Student: The target is a STAS/SEC14 domain-containing protein from Sporocytophaga: MDTRPVYDIFYNPDLNVVVMNWYGYSTSRQLKSGSEKMLATLVEHKANKVLANIKDMILISTEDQNWIEHSFIPRSSEKGFKAIAIVKPTSYFNRVAIENIATKVENRDLVQIKIFDHEEEAIAWLKEVEIEKT

The starting nanobody, numbered sequentially, is: EVQLAESGGGLVEPGGSLRLSCAASGRTSNIALMGWGRQAPGKQRELVATITEDGTTAYVDSVKGRFTISRDNAKNTVYLQMNSLKPEDTAVYYCNAIVRITEGHQSESWGQGTQVTVSS

The two are predicted to dock like this:
């Protein structure tokens, strides 16, 4: 079996977005580490938009879902995080978890979030989504 | 490296029960997550139950209340207790492990599979 990183996070200058690729299972420490790397990358490049590819991701715990909603989203939104397109997971577990997170994030009205079947659709939405002026 | 050995599959009538076992060997201290997947004829393999190192479990809706995953850490073995079996549970069941390679890298291991057939 091929070895993969838990996450791979980088800035795409052609799209002016931060790209997050997540693979398999993440501990809470790894999830937080990747989330902080995304935010640091976004701040470094003065970007506002994120493409998250999580189709190979297996599980996001309820505790981590709560951390994303209550801690990470408010703090990262203050630093410029405004929109995220998610390429949805194939795993039933993570599909439900991501839909729950998306609903909660939308209710906070801090970050625009949308879930897509395919990366091409996600990129197209990111190019068109309007960022609210500060 | 981690090796996974499944046992416990077989033929059972609807409403019956089976208990699957998966013994892990090798570098078992590197296992971050274990679980069970299944592949029915003509369908893709999918995870149906998982258990973390600390014992937290998760299930897909189609098996909730009927299947129970458990772990014996002393034996490095996970079990899947399958009750109230239905014909649609017919599949090859595979043991799964997510194995840490380094701090930021992992791999996925699957067992050889064990056939479960639910038929009158």
């Amino acid at each position: 079996m091929d070895t993969r990183p838990v996450y791979d996070i980088f800035y795409n200058p052609d799209l002016n977005v931060v790209v997050m690729n997540w693979y398999g299972y993440s501990t809470s420490r790894q999830l937080k580490s990747g989330s902080e790397k995304m935010l640091a990358t976004l701040v470094e490049h003065k970007a506002n938009k994120v493409l998250a590819n999580i189709k190979d991701m297996i599980l996001i715990s309820t505790e981590d879902q709560n951390w994303i909603e209550h801690s990470f989203i408010p703090r990262s939104s203050e630093k410029g995080f405004k929109a995220i397109a998610i390429v949805k997971p194939t795993s039933y577990f993570n599909r439900v978890a991501i839909e729950n997170i998306a609903t909660k994030v939308e209710n906070r009205d801090l970050v625009q979030i949308k879930i897509f079947d395919h990366e091409e659709e996600a990129i197209a939405w990111l190019k068109e989504v309007e960022i609210e002026k500060t | 490296e981690v090796q996974l050995a499944e046992s416990g599959g077989g033929l059972v009538e609807p409403g019956g029960s089976l208990r699957l076992s998966c013994a892990a060997s090798g570098r078992t201290s590197n296992i971050a997550l274990m679980g069970w997947g299944r592949q029915a004829p003509g369908k893709q393999r999918e995870l149906v139950a998982t258990i973390t190192e600390d014992g937290t479990t998760a299930y897909v809706d189609s098996v909730k209340g009927r299947f129970t995953i458990s772990r014996d850490n002393a034996k490095n073995t996970v079990y899947l207790q399958m009750n109230s079996l239905k014909p649609e549970d017919t599949a090859v069941y595979y043991c799964n492990a997510i194995v840490r390679i380094t701090e930021g890298h992992q791999s996925e291991s699957w067992g050889q599979g064990t056939q479960v057939t639910v038929s009158s």

Tutor: All structures and binding outcomes here are computed predictions, not measurements.

Student: Binder T52 touches target Y25 and L59, while binder Q106 touches target V6 and hydrogen-bonds to the backbone at R4 and Y25. In what direction, if any, would T52L/Q106T, that is T52->L/Q106->T, move binding?

Tutor: Downward, in the prediction, so the starting design remains the parent. No reliable complex emerges. Threonine may be too short to replace glutamine, but either mutation could be responsible.

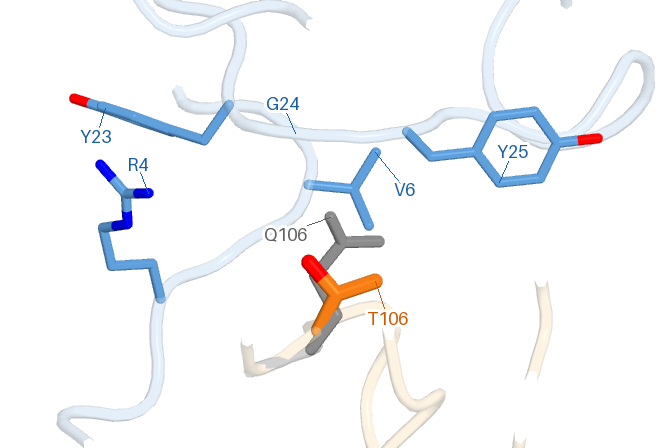
Q106->T overlaid on the parent's pose near target R4, V6 and Y25, with the old side chain gray, the new orange and target residues blue. Each close-up shows one of several predicted models, with close polar atoms joined by dashes; only those that persist from model to model count as bonds in the text.

Student: Binder G104 pairs backbones with target V6. Does the G104->F variant hold on as well as before?

Tutor: Yes, and it is predicted to hold better, becoming the parent. Phenylalanine keeps that hydrogen bond and rests against target Y7 and Q30, probably covering surface that glycine cannot reach.

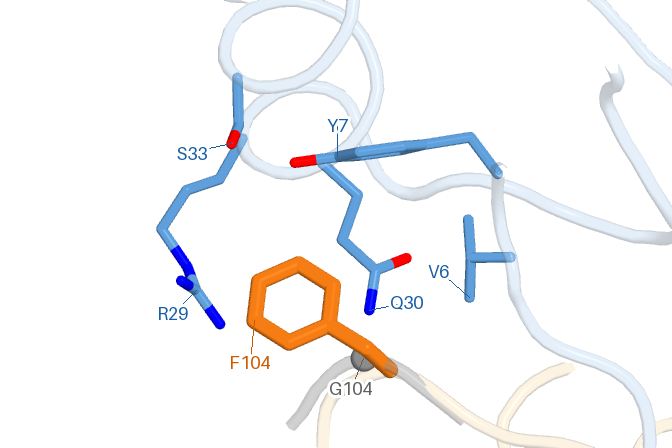
G104->F beside target V6, Y7 and Q30.

Student: Binder A58 touches target F93, and binder S107 touches target M1. Should I prioritize A58->L/S107->G?

Tutor: No particular reason; predicted binding is about the same, and the parent stays. Leucine still meets F93, while glycine only grazes the target. Binder contacts with target T3 give way to others with M1 and D2, perhaps an even trade.

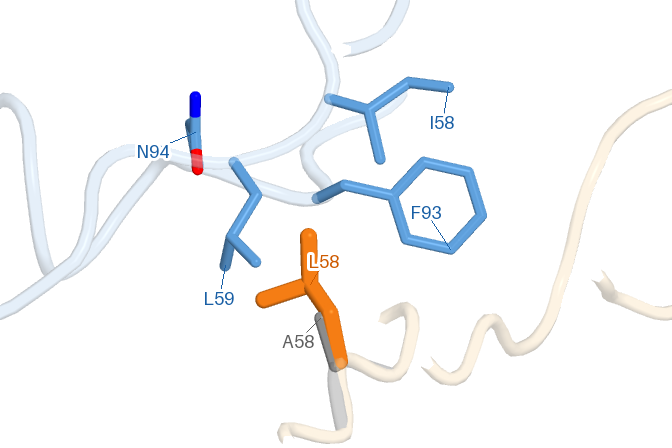
A58->L near target F93, with the parent overlaid on the new pose.

Student: Besides that A58 contact, binder I101 touches target T3, and binder E103 hydrogen-bonds through its backbone to target Q30. Does A58->S/I101->L/E103->Q weaken or strengthen the association?

Tutor: It weakens the modelled association and is dropped. There is no dependable structure, but removing the negative charge near target R29 may contribute.

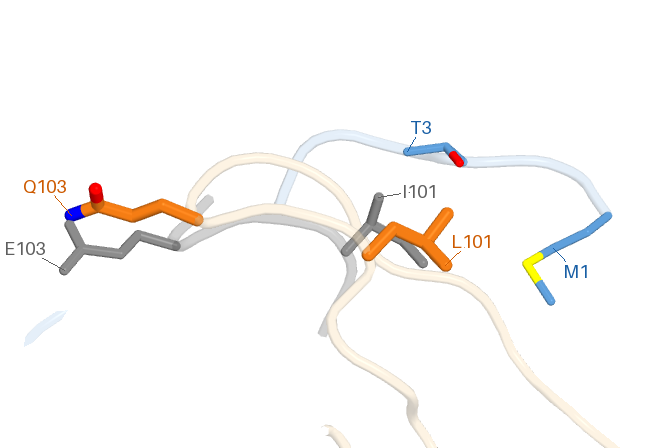
E103->Q and I101->L overlaid on the parent's pose, with target M1 and T3.

Student: Binder F104 lies against target Y7 and Q30. What's the likely effect of F104->N?

Tutor: Likely no real change in predicted binding, so F104 stays. Asparagine keeps the backbone pairing with target V6, touches Y7 and hydrogen-bonds to its backbone. Polar contact can apparently substitute for the ring.

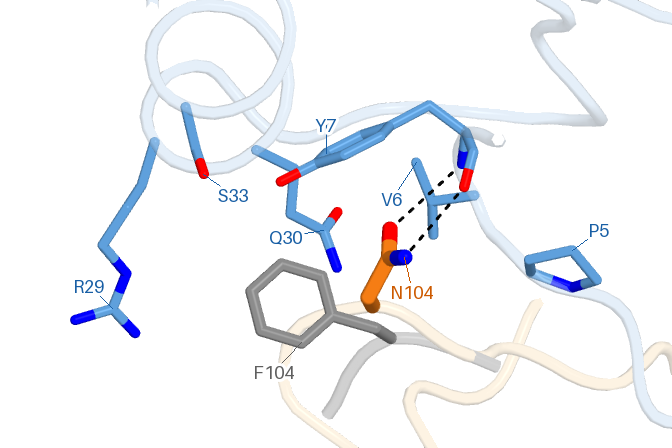
F104->N beside target V6, Y7 and Q30.

Student: Binder L33 touches target Y25, and binder F104 still covers target Y7 and Q30. True or false: with L33->F/F104->G, the binder no longer binds as well as the parent.

Tutor: True, it is predicted to bind less well, and the parent stays. Its placement is uncertain, but undoing the helpful mutation at 104 is the simplest explanation.

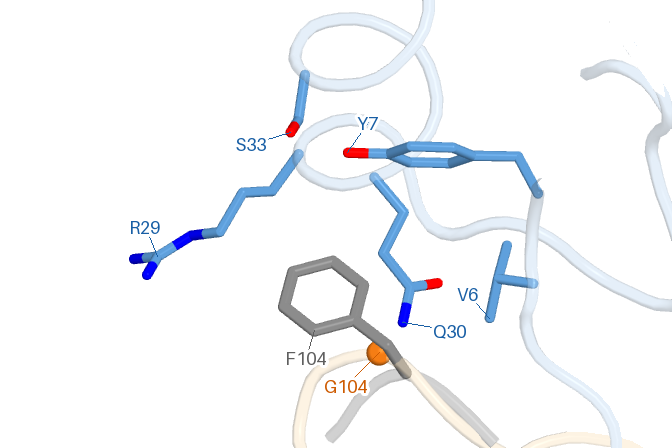
F104->G beside target V6, Y7 and Q30.

Student: Add binder H105, which touches target T3, R4 and P5, to those two positions. Which way, if any, would L33->F/F104->N/H105->E move binding?

Tutor: Upward, by prediction, and all three carry forward. Binder F33 meets target Y25 and I58, though binder I98 loses I58. Binder N104 hydrogen-bonds to the target backbone at V6 and Y7. The new glutamate makes little contact, but neighbouring Q106 gains contacts with target R4, P5 and V6. Since F104->N alone is neutral, the gain probably involves the other mutations.

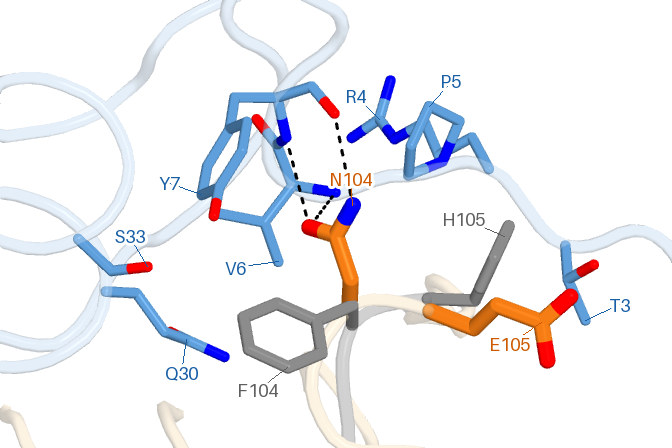
F104->N and H105->E along target T3 through Y7.

Student: Binder A32, in CDR1, touches target Y25. Does the A32->T variant hold on as well?

Tutor: Yes, and even better in the model, making it the parent. Threonine keeps Y25 and also reaches target T27, so its modest extra bulk seems useful. Elsewhere, binder D54 now sits near the similarly charged target E63.

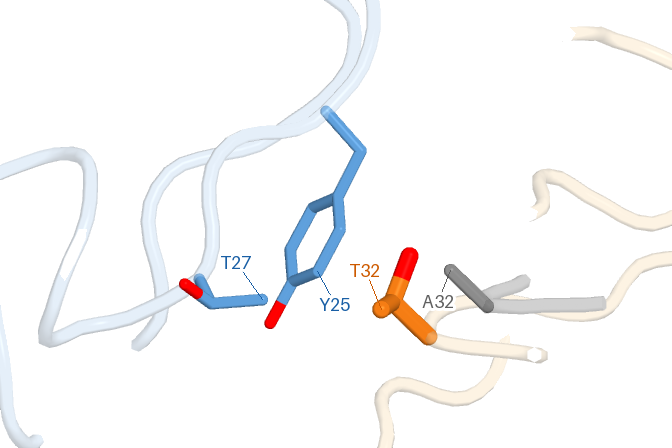
A32->T beside target Y25 and T27.

Student: Binder D54 has that acidic neighbour, and binder E105 grazes target T3, R4 and V6. Binder S107 touches target M1 and hydrogen-bonds to D2's backbone. Should I prioritize D54->G/E105->P/S107->I?

Tutor: No, keep the parent; predicted binding falls sharply. No trustworthy complex shows why. Proline might distort the stretch of CDR3 that pairs with the target, and isoleucine lacks serine's hydrogen-bonding hydroxyl.

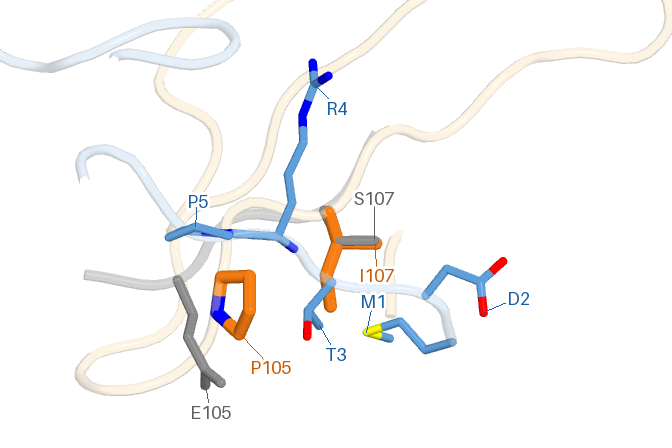
E105->P and S107->I overlaid on the parent's pose along target M1 through P5.

Student: Binder Y59 skims target Y92 and F93. Binder E103 forms a salt bridge with target R29 and a backbone hydrogen bond to Q30. Does Y59->H/E103->I weaken or strengthen the association?

Tutor: It greatly weakens the predicted association, so neither is kept. The geometry is unresolved, but isoleucine cannot form that salt bridge, a plausible cost alongside any from the histidine.

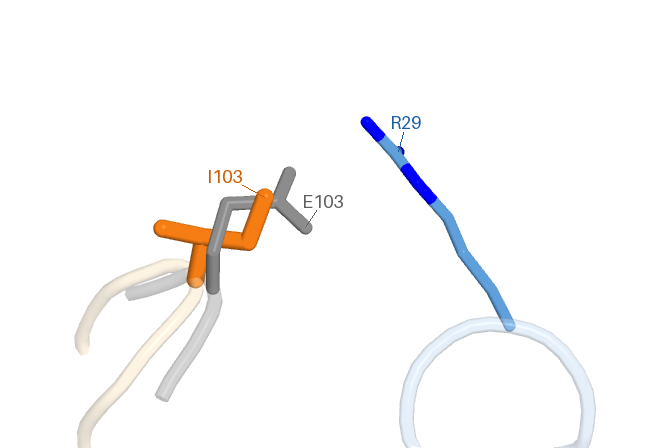
E103->I overlaid on the parent's pose beside target R29.

Student: With binder D54 near target E63 and binder E105 hardly engaged, what's the likely effect of D54->E/E105->V?

Tutor: Likely no real change in computed binding; the parent stays. Valine touches target T3, and the new glutamate brushes target Y25. Unless the effects cancel, a negative charge at binder 105 seems dispensable.

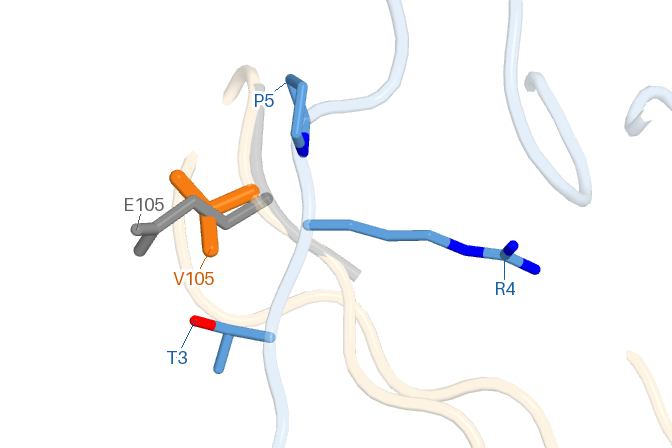
E105->V beside target T3, R4 and P5.

Student: In CDR2, binder E53 grazes target Y25 and T27, and binder T56 grazes target S61. True or false: E53->Y/T56->S binds less well than the parent.

Tutor: False; it is predicted to bind better and becomes the parent. Tyrosine lies against target Y25 and T27 and hydrogen-bonds to S28's backbone, while serine makes no lasting contact. Binder I98 also picks up target Y25. The tyrosine's ring and hydroxyl plausibly help, though the mutations come together.

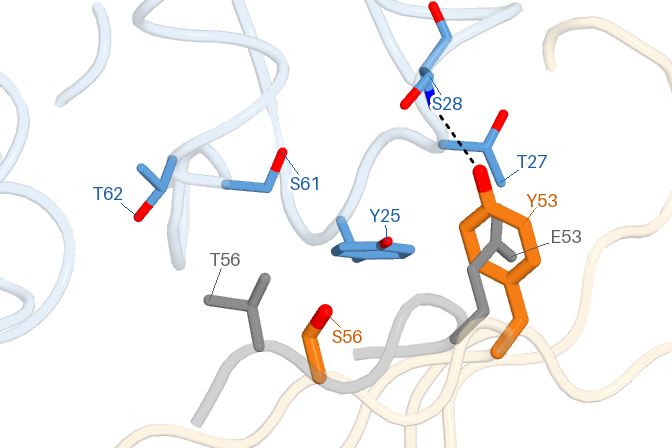
E53->Y and T56->S with target Y25, T27, S28 and S61.

Student: Binder T32 touches target Y25 and T27, binder Y59 skims target Y92 and F93, and binder R100 brushes target Q30. In what direction, if any, would T32->I/Y59->L/R100->F move binding?

Tutor: Steeply downward in the prediction, so the parent stays. Isoleucine keeps only Y25, leucine grazes F93, and phenylalanine meets T27 and Q30. Elsewhere, packing against target Y7 and Y25 is lost while bonds to R4 appear. These mixed changes don't explain so large a drop.

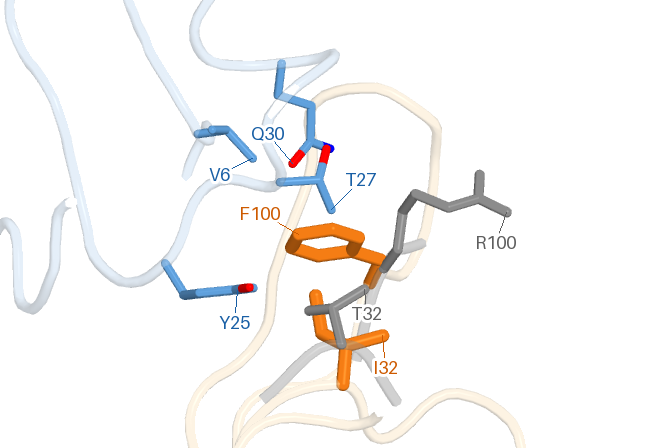
R100->F and T32->I near target Y25, T27 and Q30.

Student: Binder N104 hydrogen-bonds to target V6 and Y7 and leans on Y7. Does the N104->G variant hold on as well?

Tutor: No, it is expected to hold less well, so N104 stays. At that position only the backbone pairing with V6 survives. Both phenylalanine and asparagine outperform glycine, suggesting that reaching target Y7, or limiting loop flexibility, matters.

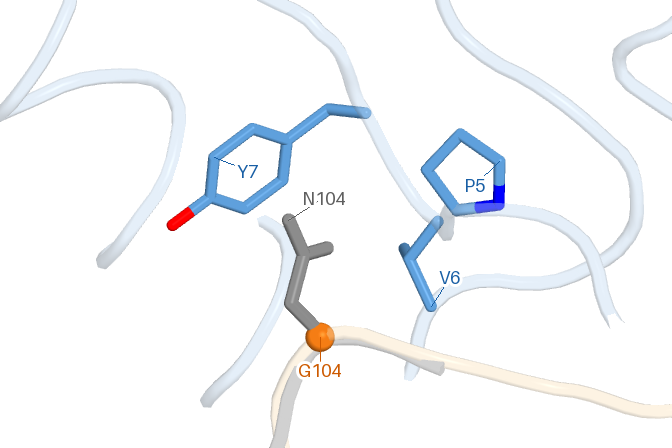
N104->G beside target P5, V6 and Y7.

Student: Binder T32 and Y53 both contact target Y25 and T27, and Y53 bonds to target S28. Should I prioritize T32->G/Y53->E?

Tutor: No, keep the parent; predicted binding falls. Glycine scarcely reaches Y25 and glutamate has no stable contact, probably leaving this patch poorly covered.

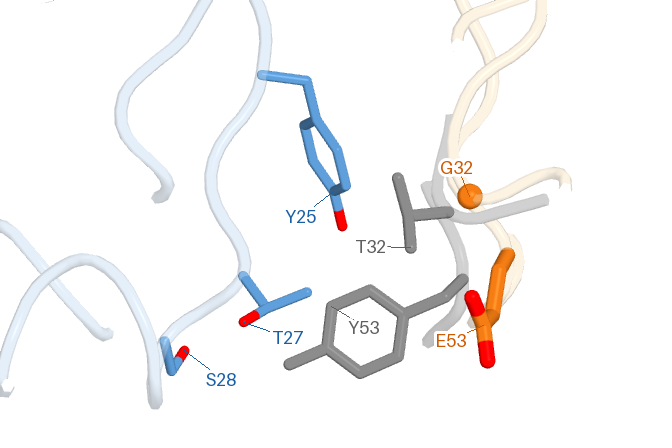
T32->G and Y53->E near target Y25, T27 and S28.

Student: Binder T102 brushes target Q30. Binder Q106 pairs backbones with target R4, touches R4 and V6, and hydrogen-bonds to the backbone of P5, Y23 and Y25. Does T102->S/Q106->W weaken or strengthen the association?

Tutor: It severely weakens the predicted association and is discarded. No convincing complex emerges, but bulky tryptophan probably cannot fit glutamine's site or reproduce its hydrogen bonds.

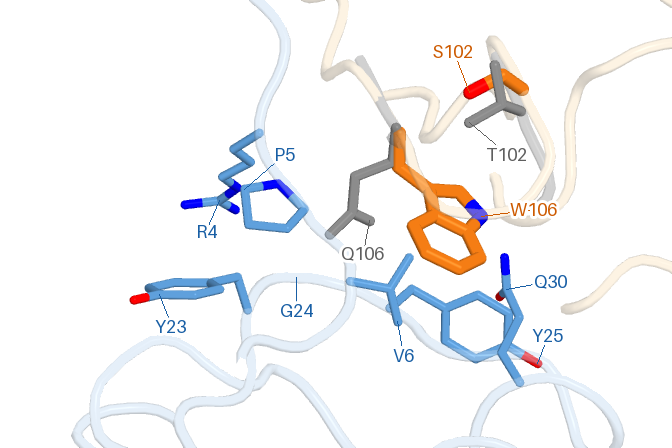
Q106->W and T102->S overlaid on the parent's pose near target R4, V6, Y25 and Q30.

Student: Which design comes out best?

Tutor: The one carrying A32->T/L33->F/E53->Y/T56->S/G104->N/H105->E, with a confidently modelled interface and far better predicted binding than the start: EVQLAESGGGLVEPGGSLRLSCAASGRTSNITFMGWGRQAPGKQRELVATITYDGSTAYVDSVKGRFTISRDNAKNTVYLQMNSLKPEDTAVYYCNAIVRITENEQSESWGQGTQVTVSS

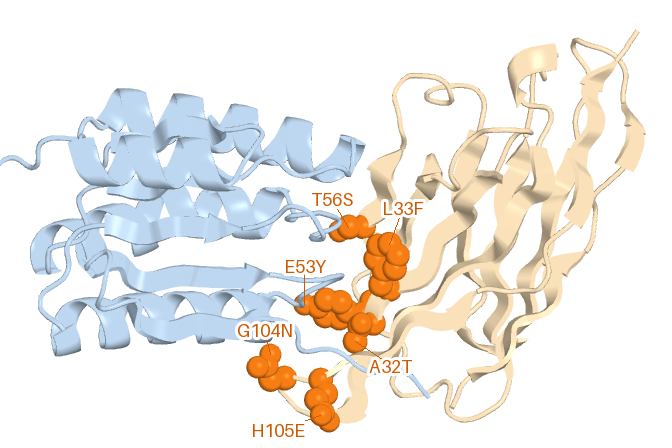
The final complex, with the target pale blue, the binder pale orange and mutated side chains as orange spheres.

Student: What does this target want from a binder?

Tutor: The predictions favor a CDR3 that pairs backbones with target R4 and V6. On the binder, that goes with asparagine or phenylalanine at 104 to reach target Y7, glutamine at 106 for hydrogen bonds, and glutamate at 103 facing target R29.

Around target Y25, they favor threonine at binder 32 and, on less direct evidence, aromatic rings at 33 and 53. Binder T50, A58, V60 and D61 cover target Y92 and F93, where a larger side chain at binder 58 shows no evident benefit.

They disfavor glycine at binder 104. Replacing binder E103 or Q106, or putting proline at 105, also looks risky, although those warnings come only from combined mutations.